The starting design was an antibody Fv modelled against the UPF0102 protein E7355_03650 from a Clostridiales bacterium. Its structures and all the outcomes below came from computation, not from experiment.

Target sequence: MSNSPQDVYKKVLGKKGEKAVEKHLKKAGMKILYRNFQTPFGEADLIAEDNDEVVFIEVKTRTTENFGSGAEAVGKTKQQRYYKIAQYYGLQTGVEVNARFDVAEVSADLQINYYKNAF

Starting design: VH: EVQLVESGGGLVQPGGSLRLSCVASGLTRRPPYMSWVRQAPGKGLEWVSAILRFLNPTYYSDSVKGRFTISRDSSMNTLYLQMDSLRVEDTAVYFCARMDVDNDPDVPTSPGSIHYWGQGTLVTVSS VL: QSVVTQPPSVSAAPGQKVTISCSGGSFESGYSYVSWYQQLPGTAPKLLIYDNSKRPSGIPDRFSGSKSGTSATLDITGLQTGDEADYYCGTLDFDTFGNVFGGGTKLTVL

Folding the sequences together gives this model.
């Protein structure tokens, strides 16, 4: 049995969390460029434009088991992967703007803790 | 009509230093990938170093790591290669090379295609 | 594996067709693209083919490229004496973000 009630709940919460982050970004005046951007180094959850920056956003769903906030919750291996994802993005698209790496923490009640320049 | 012009090559003794420059003209966009590729006499092409527009990371082949430093000016019209602790095996023609992304504006160019090459500058490392 | 191999030489008569091969294990990746470069004697390399089979502006259609499996090819039809050159294939290595070139193939037009 691959779909317990707990597994379904977490999956539905994850999708609602992603939508909540997207609403947060749009309210902040950011334009969403890509969702689930695929590269040889892995997937970026969200890529957005904020004025003169391309923003790579790690979306984290906070549960009672999670601690982490901002860069302290994103390990060095994952940070290095995001840097390579961003470099691939720049090569493929040819963009001429700077990059930024943010973290969006989503609580169970869909509140967003947003950490600009988290890493 | 992009043109890349290298300069700074010459004769140097082992252990010496040289600084190569590459000036670009005719640019319509800032390049996403700027690099140096070398060719030893009678040999093939060897990638040396690259700097990417996005995040400004620098990359080096193992043969030059720790000895060479790639850099660019803020306008991105000039690419540099600082070469320290030179060895005889660094003797080569050094080409400035860059990626172009405007050949098909509706489809991004694949990463790593080198559209523009300079004519090269000769570096000779000899006693 | 960042090894890319080419035959050292090929030859054909004017007006004929020649095929230059290039092999690399990384070519099977969905993110791997092959480019081809022509180097005339005493000159800098020039891009002939990118994205496996695309020609930049100014390259005649008698130059064509393809990639399948671990192999890529450059076909040159209607050979001219001016095609006598060294030909290199290359790809990007995502471990180094550097180009890996084949050893080059010298084309002689007899």

The Fv sat across a target helix bearing Q87, Y88 and L91. VH Y33, L52, M99 and P111 gathered around target L91, while VH F54 lay between the helix and the neighbouring strands. VH R29 formed a salt bridge with target E96, and VL Y31, F94 and F97 covered the target loop from T39 to F41.

Numbering runs sequentially along each chain rather than by an antibody scheme. Binder residues are marked VH or VL, and all others belong to the target. Each variant was compared with the baseline, the best design up to that point.

## Variant 1: VH 108 and VL 31

The swaps were P to F at VH position 108, which had no stable contact, and Y to N at VL position 31, whose tyrosine lay against T39, P40 and Y88 and hydrogen-bonded to the T39 backbone. The variant scored below the starting design. VH F108 reached Q92, but VL N31 kept only P40, suggesting that the lost ring outweighed the new contact.

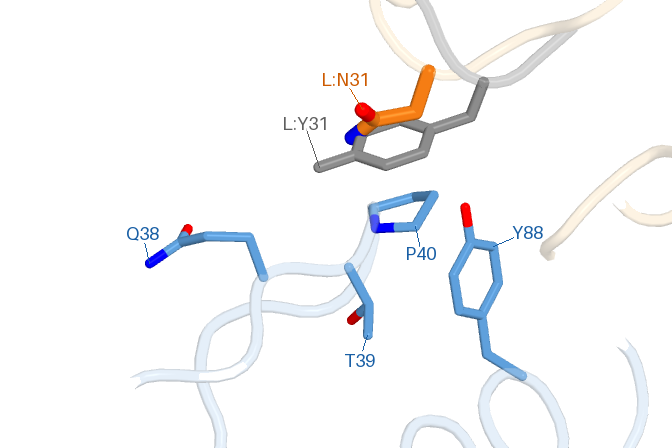
Y to N at VL position 31 beside T39, P40 and Y88, with the old side chain gray, the new one orange and target residues blue. The close-ups each come from a single predicted structure, whose polar contacts are dashed; the text goes by what most predictions agree on, which may be fewer bonds.

## Variant 2: VH 55 and 59

L to K at VH position 55 replaced a leucine that grazed Y83, A99 and nearby residues, while Y to M at VH position 59 replaced a hydrogen-bond partner of Q87. The predicted loss was large. VH K55 rested on Y83, and VH M59 hardly reached Q87. The missing bond, or a charge in largely nonpolar surroundings, may have been responsible.

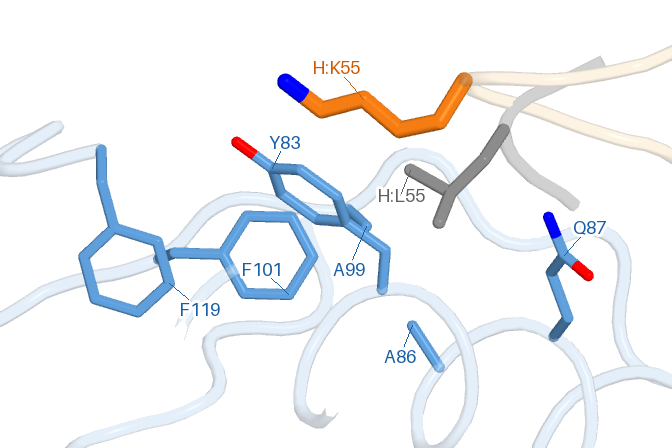
L to K at VH position 55, near Y83, A86, Q87 and A99.

## Variant 3: VH 108 and 109

In CDR-H3, P to L at VH position 108 accompanied T to S at VH position 109. The proline had no lasting contact, and the threonine only brushed L91 and Q92. The pair was computed to be favorable and became the baseline. VH L108 lay against Y34 and Q92, while the VH S109 backbone hydrogen-bonded to Q92, including its backbone. Elsewhere, VH Y59 gained a bond to K84. The loop probably seated more closely, though neither swap could be credited alone.

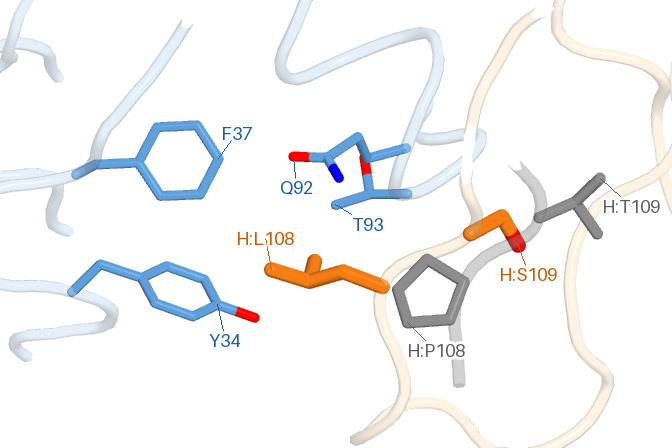
P to L at VH position 108 and T to S at VH position 109 near Y34 and Q92, with the old binder overlaid on the new pose.

## Variant 4: VH 108 and VL 31

L to I at VH position 108 altered the side chain touching Y34 and Q92, and Y to F at VL position 31 altered the one bonded to the T39 backbone. Together they were predicted to diminish binding. VL F31 still covered Q38 to P40 but lacked the bond. VH I108 scarcely met Q92, and VH S109 lost its bond to the Q92 backbone, so a side chain branching nearer the main chain may have fitted poorly.

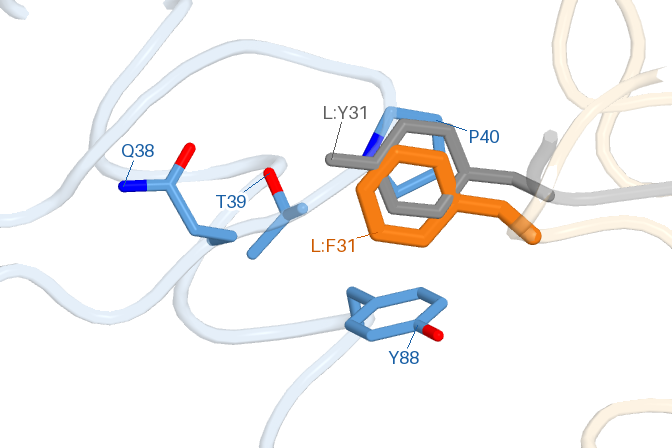
Y to F at VL position 31, beside Q38, T39 and P40.

## Variant 5: VH 58 and VL 28

T to K at VH position 58 and E to D at VL position 28 changed residues with no consistent target contact. The variant scored level with the baseline and was not kept. Neither new residue engaged the target, which probably explained the indifference.

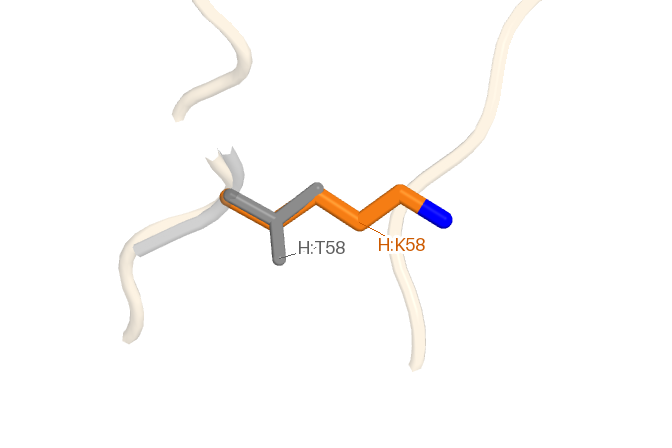
T to K at VH position 58, with no target residue close enough to draw.

## Variant 6: VH 53 and 108

R to L at VH position 53 replaced an arginine lying against E96, and L to F at VH position 108 enlarged the residue on Y34 and Q92. The result was a predicted loss. VH L53 still touched E96 but offered no complementary charge. VH F108 shifted to T93, and the bond between the VH S109 and target Q92 backbones disappeared. Either change could have contributed.

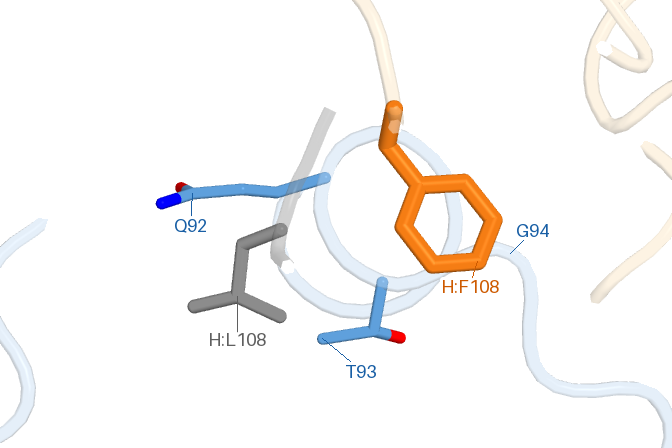
L to F at VH position 108 near Q92 and T93, with the old binder overlaid on the new pose.

## Variant 7: VH 52 and 108

This variant combined L to T at VH position 52, which touched L91, with L to M at VH position 108, which touched Y34 and Q92. It scored far below the baseline. VH T52 nearly lost contact with L91, and VH M108 traded Y34 for F37. Thinner hydrophobic cover over L91 was a plausible cause.

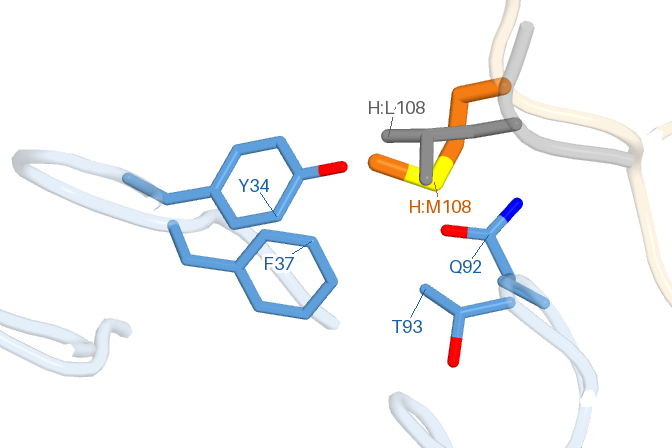
L to M at VH position 108, near Y34, F37 and Q92.

## Variant 8: VH 52 and 107

The swaps were L to I at VH position 52, against L91, and V to I at VH position 107, at the fringe of Q92. Predicted binding was essentially unchanged, and the baseline stood. Each isoleucine reproduced its predecessor's contact, consistent with their similar nonpolar character.

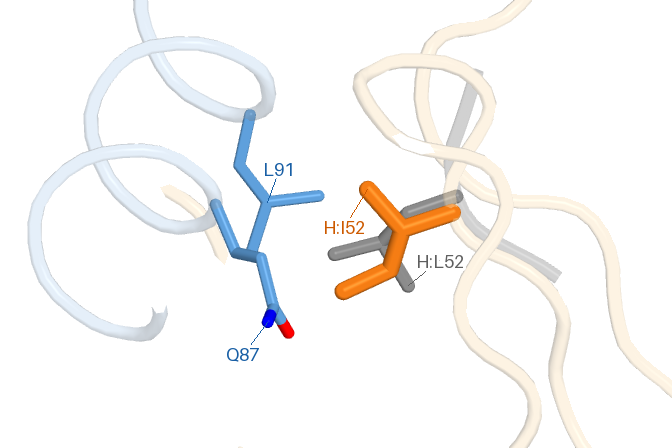
L to I at VH position 52, beside Q87 and L91.

## Variant 9: VH 59 and 108

Y to E at VH position 59 replaced the tyrosine bonded to K84 and Q87, alongside L to F at VH position 108, on Y34 and Q92. The combination was computed to be strongly unfavorable. VH E59 made no stable contact. VH F108 added F37 to the leucine's partners, but VH S109 again lost its bond to the Q92 backbone. Extra packing apparently could not replace the hydrogen bonds.

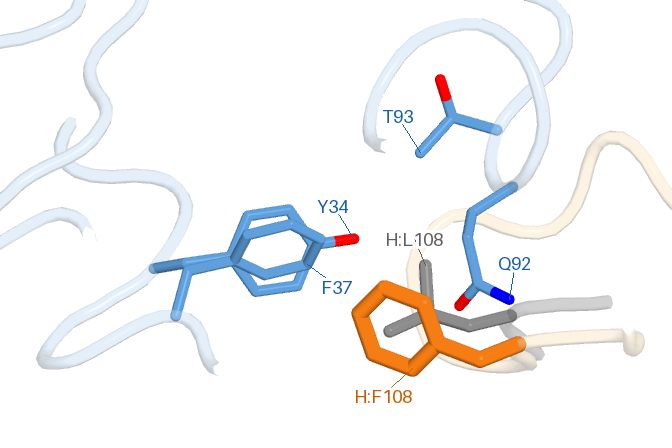
L to F at VH position 108, near Y34, F37 and Q92.

## Variant 10: VH 55 and 108

L to T at VH position 55, loosely adjoining Y83, A86, Q87 and A99, was paired with L to Y at VH position 108, on Y34 and Q92. A large predicted loss followed. VH T55 bonded to Q87, but VH Y59 lost its hydrogen bonds. VH Y108 only skimmed Q92, and VH S109 let go of the Q92 backbone, perhaps because the ring displaced the loop.

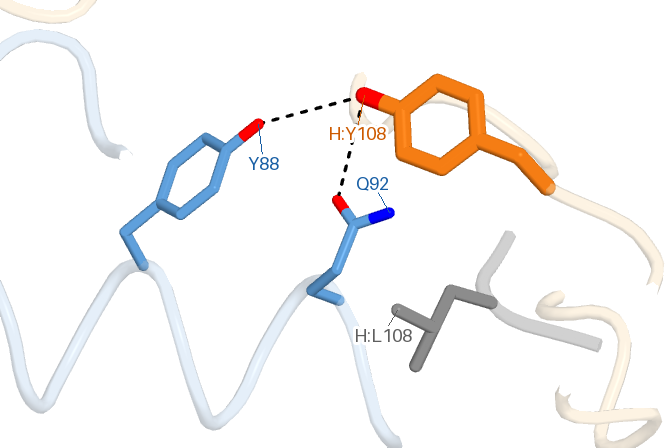
L to Y at VH position 108 near Y88 and Q92, with the old binder overlaid on the new pose.

## Variant 11: VH 32 and 57

Two prolines were exchanged: P to A at VH position 32, against L91, and P to I at VH position 57, against Q87. The swaps were predicted to boost binding, and both entered the baseline. Each new residue kept the same partner, while VH F54 additionally reached V54 and Y89, and VH L52 reached Q87. Relieving proline's backbone constraint at either site may have let CDR-H2 settle deeper.

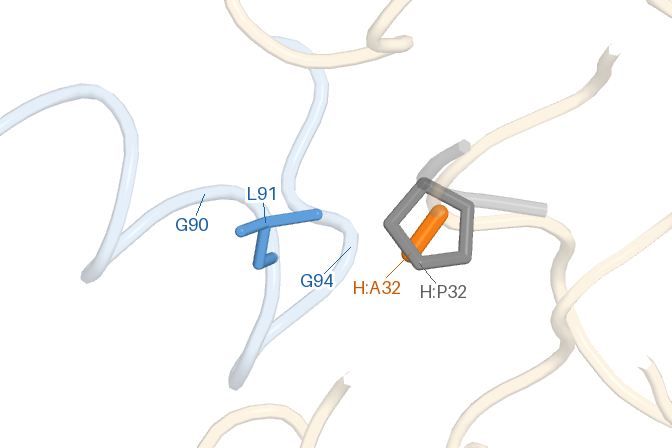
P to A at VH position 32, near G90, L91 and G94.

## Variant 12: VH 54 and VL 31

F to M at VH position 54 changed the ring in a pocket lined by V54, F56, A86, Y89, G90, V95, V97 and A99. Y to M at VL position 31 changed the ring over Q38 to P40. The variant scored below the new baseline. VL M31 retained those loop contacts and added Y88, whereas VH M54 lost F56, V95 and V97, suggesting that the flexible chain filled the pocket less well.

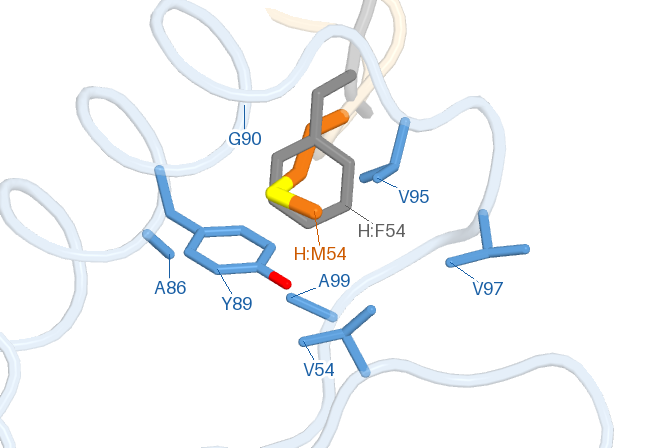
F to M at VH position 54, among V54, A86, Y89 and A99.

## Variant 13: VH 52 and 54

L to S at VH position 52 shortened the residue on Q87 and L91, and F to W at VH position 54 enlarged the pocket ring. This was computed to be unfavorable. VH S52 only grazed L91. VH W54 bonded to the V97 backbone but lost V54, F56 and Y89, so it may have been too bulky to enter fully.

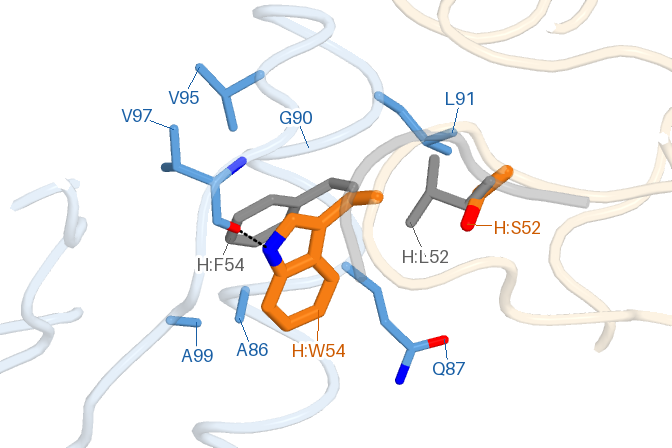
F to W at VH position 54 and L to S at VH position 52, near A86, L91 and V97.

## Variant 14: VH 33 and 111

Y to F at VH position 33, on L91, came with P to L at VH position 111, on Y88 and L91. The pair was predicted to diminish binding sharply. Both residues kept their partners and VH L111 added Q92, so direct contacts did not explain the drop. VH R30 lost hydrogen bonds and VH L108 left Y34, possibly reflecting shifted loops.

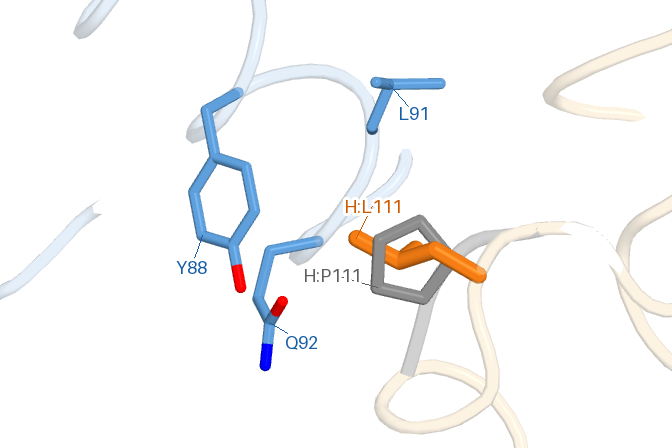
P to L at VH position 111, beside Y88, L91 and Q92.

## Variant 15: VH 54 and 57

F to Y at VH position 54 added a hydroxyl to the pocket ring, and I to L at VH position 57 reshaped the residue on Q87. The outcome was a predicted loss. VH L57 kept its contact, but VH Y54 touched only A86, Q87, G90 and A99. The nonpolar pocket probably accommodated the hydroxyl poorly.

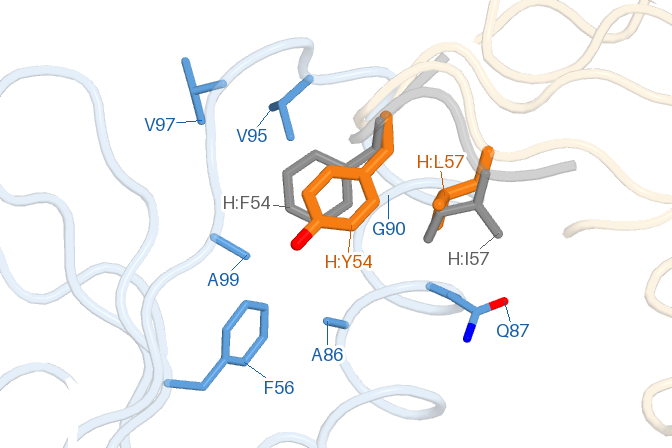
F to Y at VH position 54 and I to L at VH position 57, near F56, A86 and Q87.

## Variant 16: VH 31 and 109

P to Y at VH position 31, marginally touching G94, joined S to T at VH position 109, whose backbone bonded to Q92. The computed effect was neutral, and neither swap was retained. Contacts were unchanged, presumably because main-chain bonds could form with either serine or threonine.

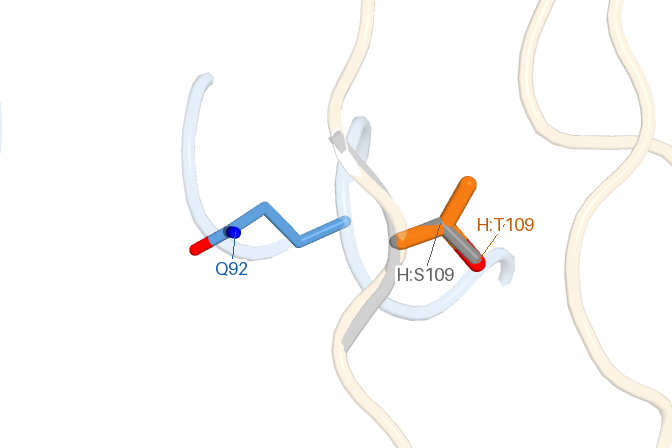
S to T at VH position 109, beside Q92.

## The resulting design

The best design was variant 11, which scored far above the start and had a confidently predicted interface. Its swaps all lay in VH: P to A at position 32, P to I at position 57, P to L at position 108 and T to S at position 109.

Final design: VH: EVQLVESGGGLVQPGGSLRLSCVASGLTRRPAYMSWVRQAPGKGLEWVSAILRFLNITYYSDSVKGRFTISRDSSMNTLYLQMDSLRVEDTAVYFCARMDVDNDPDVLSSPGSIHYWGQGTLVTVSS VL: QSVVTQPPSVSAAPGQKVTISCSGGSFESGYSYVSWYQQLPGTAPKLLIYDNSKRPSGIPDRFSGSKSGTSATLDITGLQTGDEADYYCGTLDFDTFGNVFGGGTKLTVL

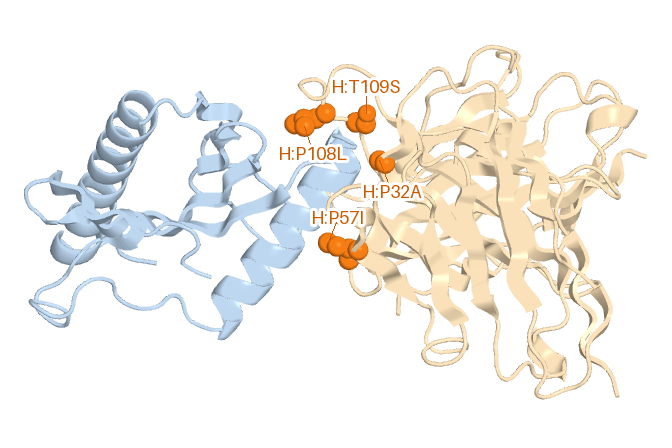
The final complex, with the target pale blue, the binder pale orange and side chains that differ from the start as orange spheres.

Because swaps always came in pairs, preferences at single positions remained inferences. The predictions favored phenylalanine at VH 54 in the target's nonpolar pocket, leucine or isoleucine at VH 52 over L91, and tyrosine at VH 59 bonded to Q87. They also favored leucine at VH 108 against Y34 and Q92, with serine or threonine at VH 109 presenting its backbone to Q92. Alanine at VH 32 together with isoleucine at VH 57 was preferred to the prolines, as was keeping tyrosine at VL 31 over the loop around P40.

The predictions argued against small polar residues at VH 52, polar or charged ones at VH 55, aromatic rings at VH 108 in place of leucine, and replacing VH Y33 and P111 together. Overall, they favored close-fitting hydrophobic side chains around the target helix, secured by hydrogen bonds to Q87 and Q92 and with positive charge kept near E96.